The target is a bacterial AsnC family transcriptional regulator.

Target sequence: MLDLHDRKILERLAVDARISLKQLAGHVGLSSPSTSERLRKLEERGVIERYGVELNPKLLGHAVQAIVRIRPLPGRSGLVGELLADIAQVGECDRVTGDDCFVARVFVTSIEQLDEVMQPVADHAETSTAIVKSQVVRRRAPPLS

Starting minibinder sequence: GEFRLLRYDGRYFLVYRYWNERKGYPLILVLELDVDDSSSPEEIERAVERGVEELEARARRAQ

All structures and binding outcomes here are computed predictions, with no measurements behind them.

The binder's Val15 rests against the target's Leu83. Would swapping the starting design for the Val15 to Ile variant improve our hit?

Prediction: No, it's a lateral change. Ile15 meets the same leucine, so its extra methyl group seems to add little. Val15 stays.

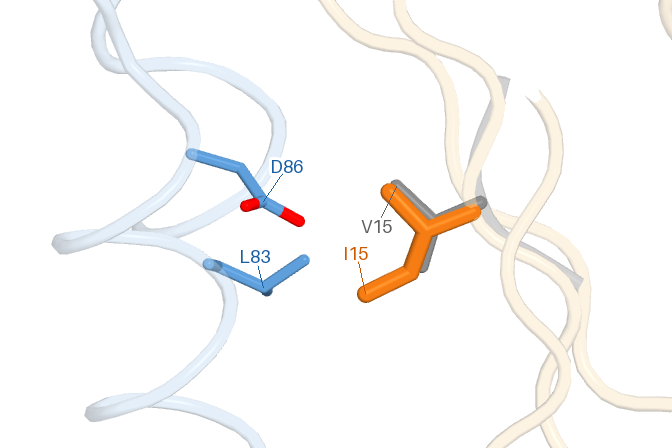
Binder Val15 to Ile near target Leu83 and Asp86, with the old side chain gray, the new one orange and target residues blue. Dashes in these pictures mark polar contacts in a single prediction; a bond that most other predictions lack is treated as absent in the text.

The binder's Tyr25 lies against target Gln113 and Glu116, hydrogen bonding to the latter. Does Tyr25 to Glu make this a better binder?

Prediction: No, a far worse one. The binder can no longer be placed reliably on the target. A likely reason is that glutamate gives up the ring's broad surface and brings a negative charge toward Glu116.

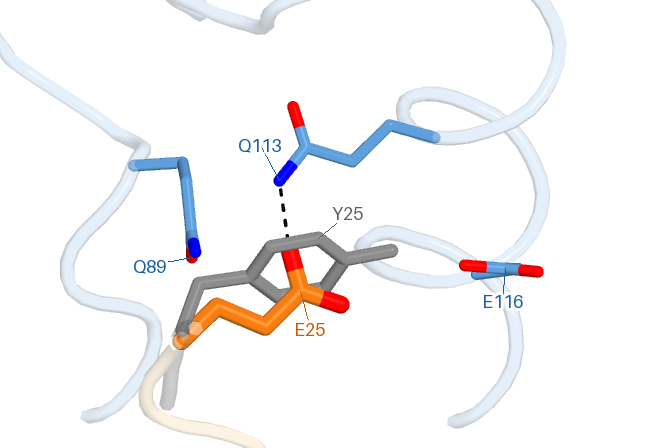
Binder Tyr25 to Glu, with target Gln89, Gln113 and Glu116.

Binder Arg17 only grazes target Asp86 and Ala88, while binder Ile28 nestles among Leu83, Asp86, Ile87 and Pro120. Does pairing Arg17 to Met with Ile28 to Tyr improve complementarity?

Prediction: No, modelled binding worsens greatly, and no dependable complex emerges. Tyrosine may be too bulky for the isoleucine's niche, though the loss of arginine could also matter.

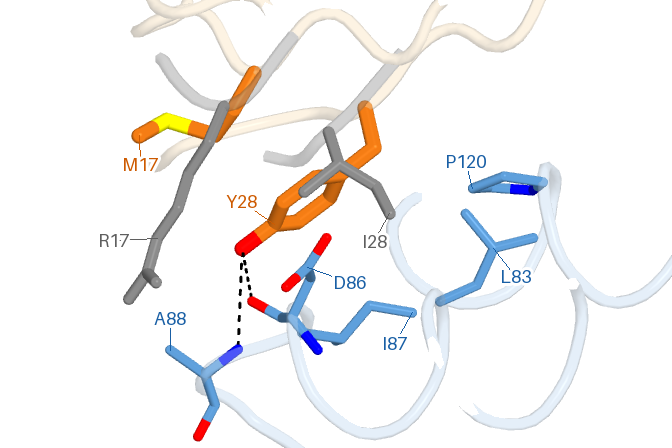
Binder Ile28 to Tyr and Arg17 to Met, with target Leu83, Asp86, Ile87 and Pro120.

Binder Tyr8 covers target Gly78, Leu79 and Glu82, with a hydrogen bond to Glu82, and binder Lys23 forms a salt bridge with target Glu116. Would you expect Tyr8 to Ile plus Lys23 to Tyr to help engagement?

Prediction: No, they should hinder it. Ile8 loses Glu82, Tyr23 touches Glu116 without pairing charges, and binder Tyr25 drops its hydrogen bond. These polar losses together probably explain the decline.

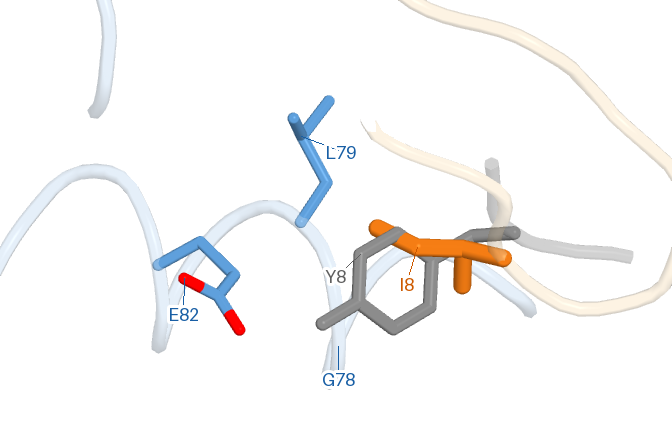
Binder Tyr8 to Ile, with target Gly78, Leu79 and Glu82.

Binder Arg17 sits at the fringe of target Asp86 and Ala88, and binder Lys23 pairs with Glu116. After Arg17 to Ala and Lys23 to Tyr, does the binder bind more or less avidly?

Prediction: Far less avidly, the modelling suggests. There is no trustworthy bound arrangement to inspect. Removing the salt bridge is again a suspect, but the shortened residue 17 may share the blame.

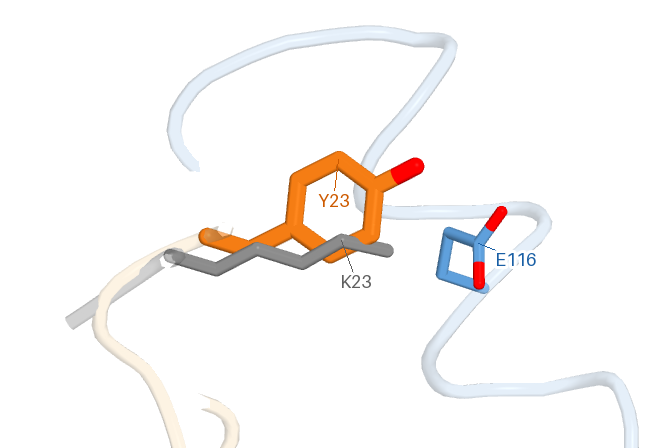
Binder Lys23 to Tyr, with target Glu116.

Binder Arg11 sits near another positive charge, the target's Arg76, while binder Tyr25 leans on Gln113 and Glu116. Would a variant with Arg11 to Thr and Tyr25 to Arg improve our hit?

Prediction: No, a large setback, with the binder's placement left uncertain. Both mutations look attractive on charge alone. Since variants with either charge at position 25 fare badly, the tyrosine's shape may be what counts.

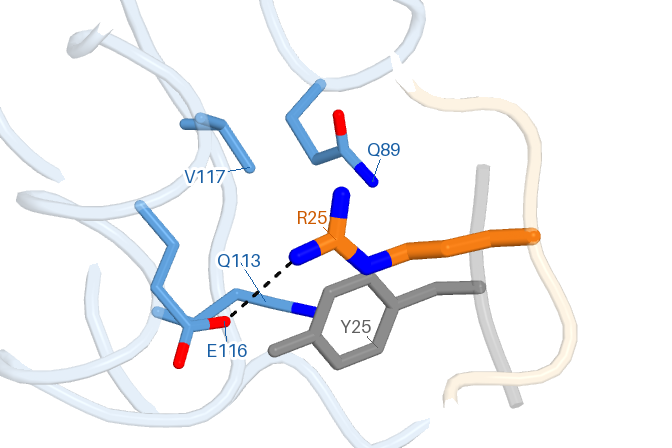
Binder Tyr25 to Arg, with target Gln113, Glu116 and Val117.

Binder Tyr8 contacts target Gly78, Leu79 and Glu82, whereas Glu56, on the binder's helix, has no lasting contact. Do Tyr8 to Glu and Glu56 to Arg make a better binder?

Prediction: Yes, they are expected to, and both enter the best design so far. Glu8 fits against target Gly75, Arg76 and Gly78 and hydrogen bonds to the backbone of Ser77, Gly78 and Leu79. These begin a helix, where exposed backbone NH groups typically welcome a carboxylate. This capping probably drives the gain, although Arg56, still without a steady partner, is not tested separately.

Elsewhere, binder Leu6 reaches target Leu79, binder Tyr25 reaches Val117, and binder Arg17 bonds to the Asp86 backbone. Binder Pro26 lets go of target Ala88 and Gln89, and binder Ile28 of Leu83.

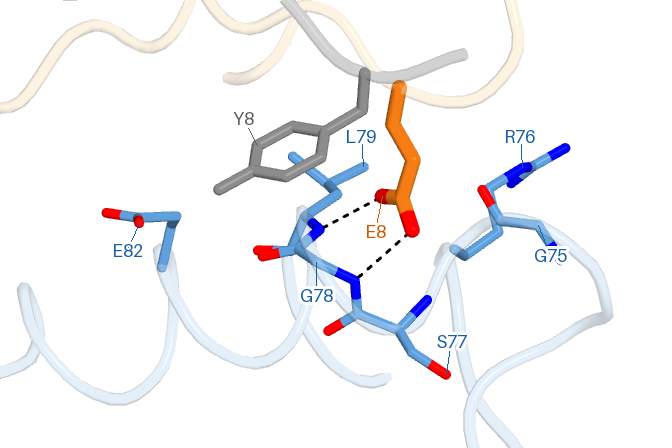
Binder Tyr8 to Glu, with target Gly75 through Leu79 and Glu82.

Binder Leu6 now touches target Leu79 and Glu82. Does Leu6 to Phe improve complementarity at the interface?

Prediction: Yes, computed binding improves. Phe6 keeps both neighbours and adds target Gly78. Glycine leaves the helix surface exposed, and a flat ring plausibly covers it better than leucine does. Phe6 is carried forward.

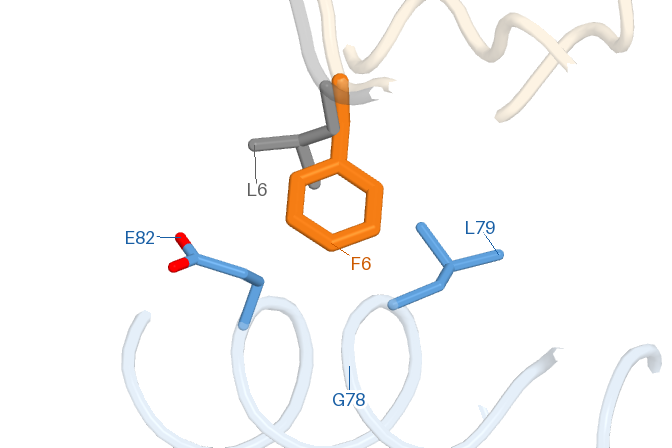
Binder Leu6 to Phe, with target Gly78, Leu79 and Glu82.

Binder Val15 still meets target Leu83, and Glu45 on the binder's helix has no regular target partner. Would you expect Val15 to Ile with Glu45 to Arg to help engagement?

Prediction: No, engagement seems unaffected. Ile15 adds target Leu79 and Arg45 stays unengaged, while binder Phe13 loses a contact with target His124. Gain and loss may cancel, and neither mutation is kept.

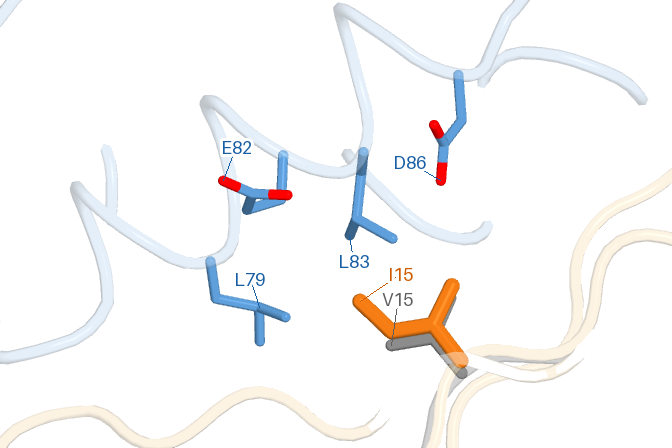
Binder Val15 to Ile, with target Leu79 and Leu83.

Binder Phe6 spans target Gly78, Leu79 and Glu82, and binder Ile28 now rests on Asp86 and Pro120. After Phe6 to His and Ile28 to Val, is binding more or less avid?

Prediction: Apparently neither; modelled binding looks unchanged. His6 covers the same residues and hydrogen bonds to Glu82 and the Leu79 backbone, while Val28 adds target Ile87. Among other shifts, binder Tyr25 and Leu27 lose target Val117, perhaps offsetting the gains. The variant is set aside.

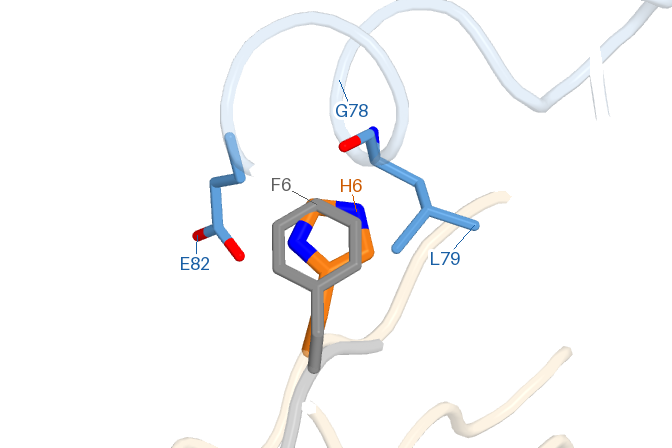
Binder Phe6 to His, with target Gly78, Leu79 and Glu82.

Binder Arg11 remains close to target Arg76, and binder Val30 touches Leu83. Would trading the best design so far for the Arg11 to Ser, Val30 to Leu variant improve our hit?

Prediction: No, a setback. Ser11 only brushes Arg76 and Leu30 adds target Leu79, but binder Phe13, Arg17 and Tyr25 lose their links to target His124, Asp86 and Val117, respectively. The larger leucine may nudge the binder's sheet out of position.

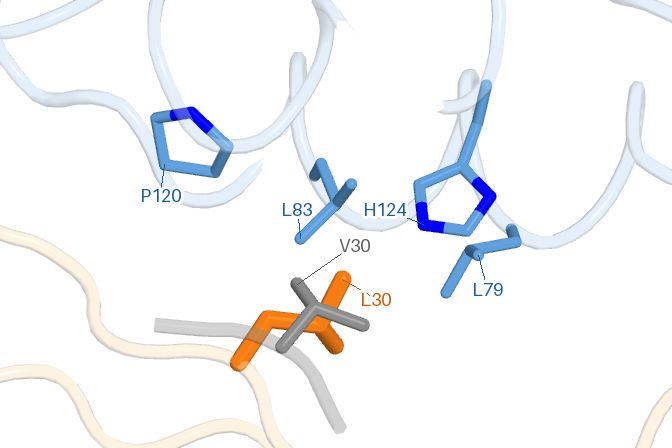
Binder Val30 to Leu, with target Leu79, Leu83, Pro120 and His124.

Binder Arg4 forms salt bridges with target Glu82 and Asp86, while binder Glu8 caps the target helix. Do Arg4 to Gln and Glu8 to Lys make a better binder?

Prediction: No, a much worse one. Gln4 hardly reaches the acidic pair, and Lys8 holds no stable contact. Both losses probably matter, since glutamine cannot form salt bridges and lysine cannot accept hydrogen bonds from backbone NH groups.

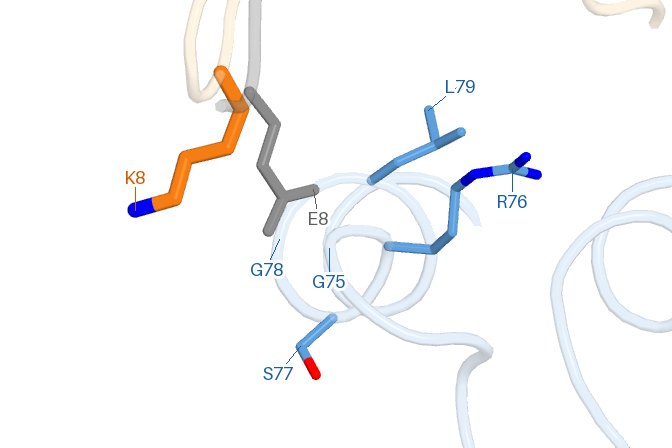
Binder Glu8 to Lys, with target Gly75 through Leu79.

Binder Tyr25 touches target Gln113 and Val117 and bonds to Glu116, while binder Leu27 lies against Glu116 and Val117. Do Tyr25 to Ala and Leu27 to Arg improve complementarity?

Prediction: No, computed binding worsens sharply. Neither new residue keeps a steady hold on the target. Despite its glutamate, this patch seems to need nonpolar cover more than another positive charge.

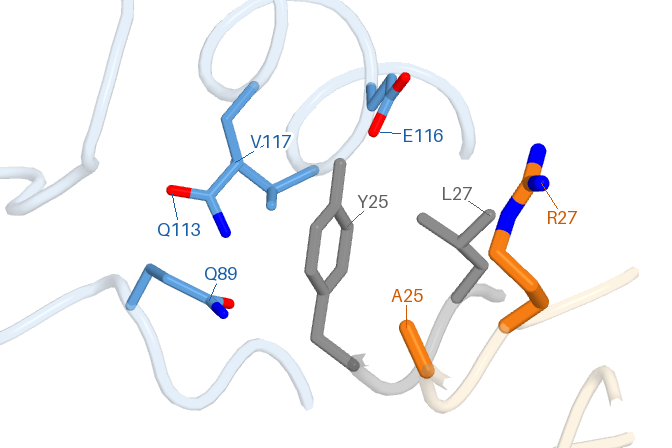
Binder Tyr25 to Ala and Leu27 to Arg, with target Gln113, Glu116 and Val117.

Binder Lys23 pairs with target Glu116, which binder Leu27 touches along with Val117. Would you expect Lys23 to Arg and Leu27 to Gln to help engagement?

Prediction: No, they should hinder it severely. Arg23 preserves the salt bridge, but Gln27 disengages and binder Ile28 slips off target Pro120. Losing the hydrophobic leucine is therefore the likelier cause.

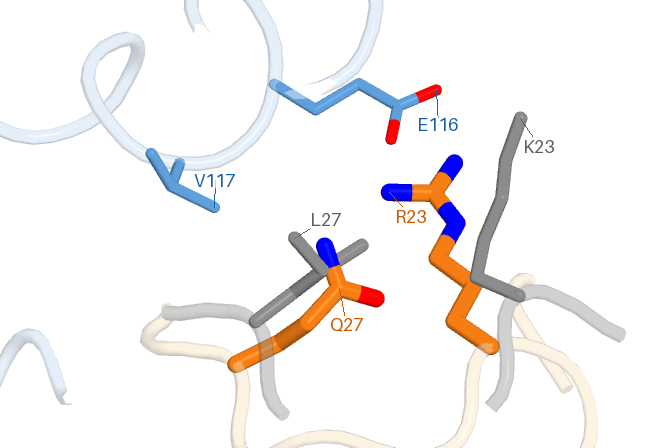
Binder Lys23 to Arg and Leu27 to Gln, with target Glu116 and Val117.

Val52, on the binder's helix, makes no sustained contact with the target. After Val52 to Met, does the binder bind more or less avidly?

Prediction: Apparently neither; predicted binding is about the same. Met52 also stays clear of the target, presumably too distant to matter. Val52 remains.

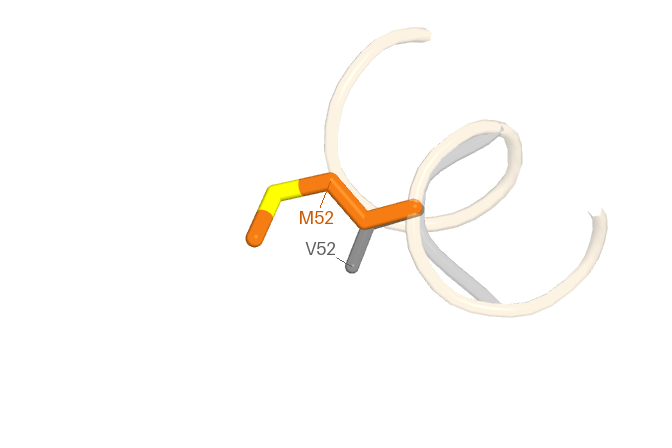
Binder Val52 to Met, with no target residue close enough to draw.

Binder Glu8 bonds to the backbone of target Ser77, Gly78 and Leu79, while binder Tyr25 contacts Gln113, Glu116 and Val117. Would swapping the best design so far for the Glu8 to Gln, Tyr25 to Asn variant improve our hit?

Prediction: No, a major setback. Gln8 still bonds to Gly78 and Leu79 but loses target Gly75, Arg76 and Ser77. Asn25 only skims the surface, and binder Leu27 loses Val117. A weaker, uncharged cap and the missing ring probably both contribute.

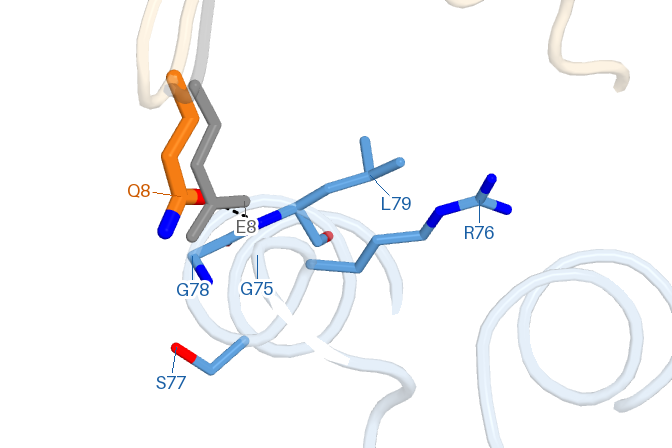
Binder Glu8 to Gln, with target Gly75 through Leu79.

Binder Glu2 has no consistent target partner, while binder Ile28 meets target Asp86 and Pro120. Do Glu2 to Thr and Ile28 to Val make a better binder?

Prediction: No, a far worse one. Thr2 remains unengaged, and Val28 keeps Asp86 but loses Pro120. Alongside His6, valine retains Pro120 and is tolerated, so its effect may depend on context. The contacts do not fully explain so large a drop.

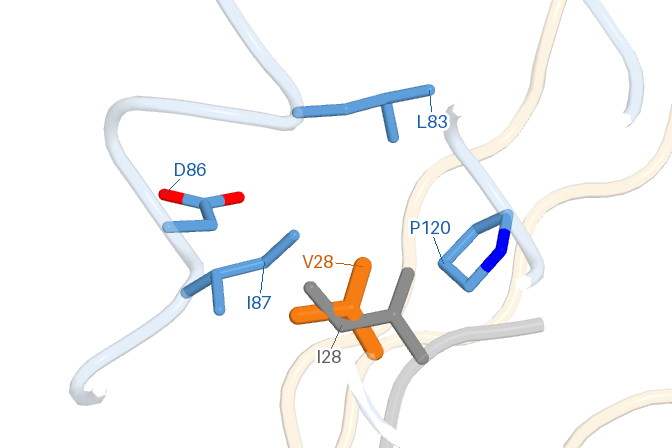
Binder Ile28 to Val, with target Leu83, Asp86, Ile87 and Pro120.

Binder Arg4 pairs with target Glu82 and Asp86, and binder Val15 touches Leu83. Do Arg4 to Lys and Val15 to Ile improve complementarity?

Prediction: Yes, modelled binding improves, and both are kept. Lys4 preserves both salt bridges and also lies against Glu82, while Ile15 adds target Leu79, though binder Phe13 loses target His124. Since the earlier Ile15 variants make no clear difference, the gain probably comes from the lysine or the combination.

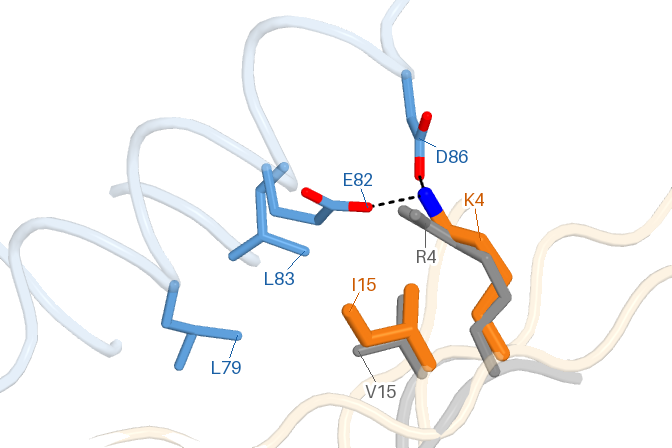
Binder Arg4 to Lys and Val15 to Ile, with target Leu79, Glu82, Leu83 and Asp86.

This variant is the best overall, predicted to bind far better than the starting design, with a confidently modelled interface. It carries Arg4 to Lys, Leu6 to Phe, Tyr8 to Glu, Val15 to Ile and Glu56 to Arg.

Final sequence: GEFKLFREDGRYFLIYRYWNERKGYPLILVLELDVDDSSSPEEIERAVERGVEELRARARRAQ

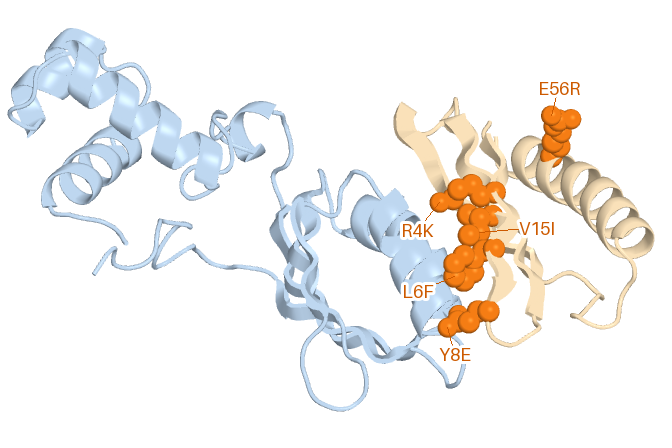
The final complex, with the target pale blue, the binder pale orange and side chains that differ from the start as orange spheres.

On the binder's first strand, the predictions favor a positive residue at 4 for target Glu82 and Asp86, a flat ring at 6 over Gly78, and glutamate at 8 to cap the helix beginning at Ser77. They favor modest, branched hydrophobic side chains at binder positions 15 and 30 against target Leu83, and isoleucine at 28 against Pro120. Around target Glu116 and Val117, they favor a positive charge at binder position 23, tyrosine at 25 and leucine at 27.

The variants predicted to fare poorly suggest what to avoid, though most combine two mutations: replacing Tyr25, making position 27 polar, removing the charges at 4, 8 or 23, and adding bulk at 28 or 30.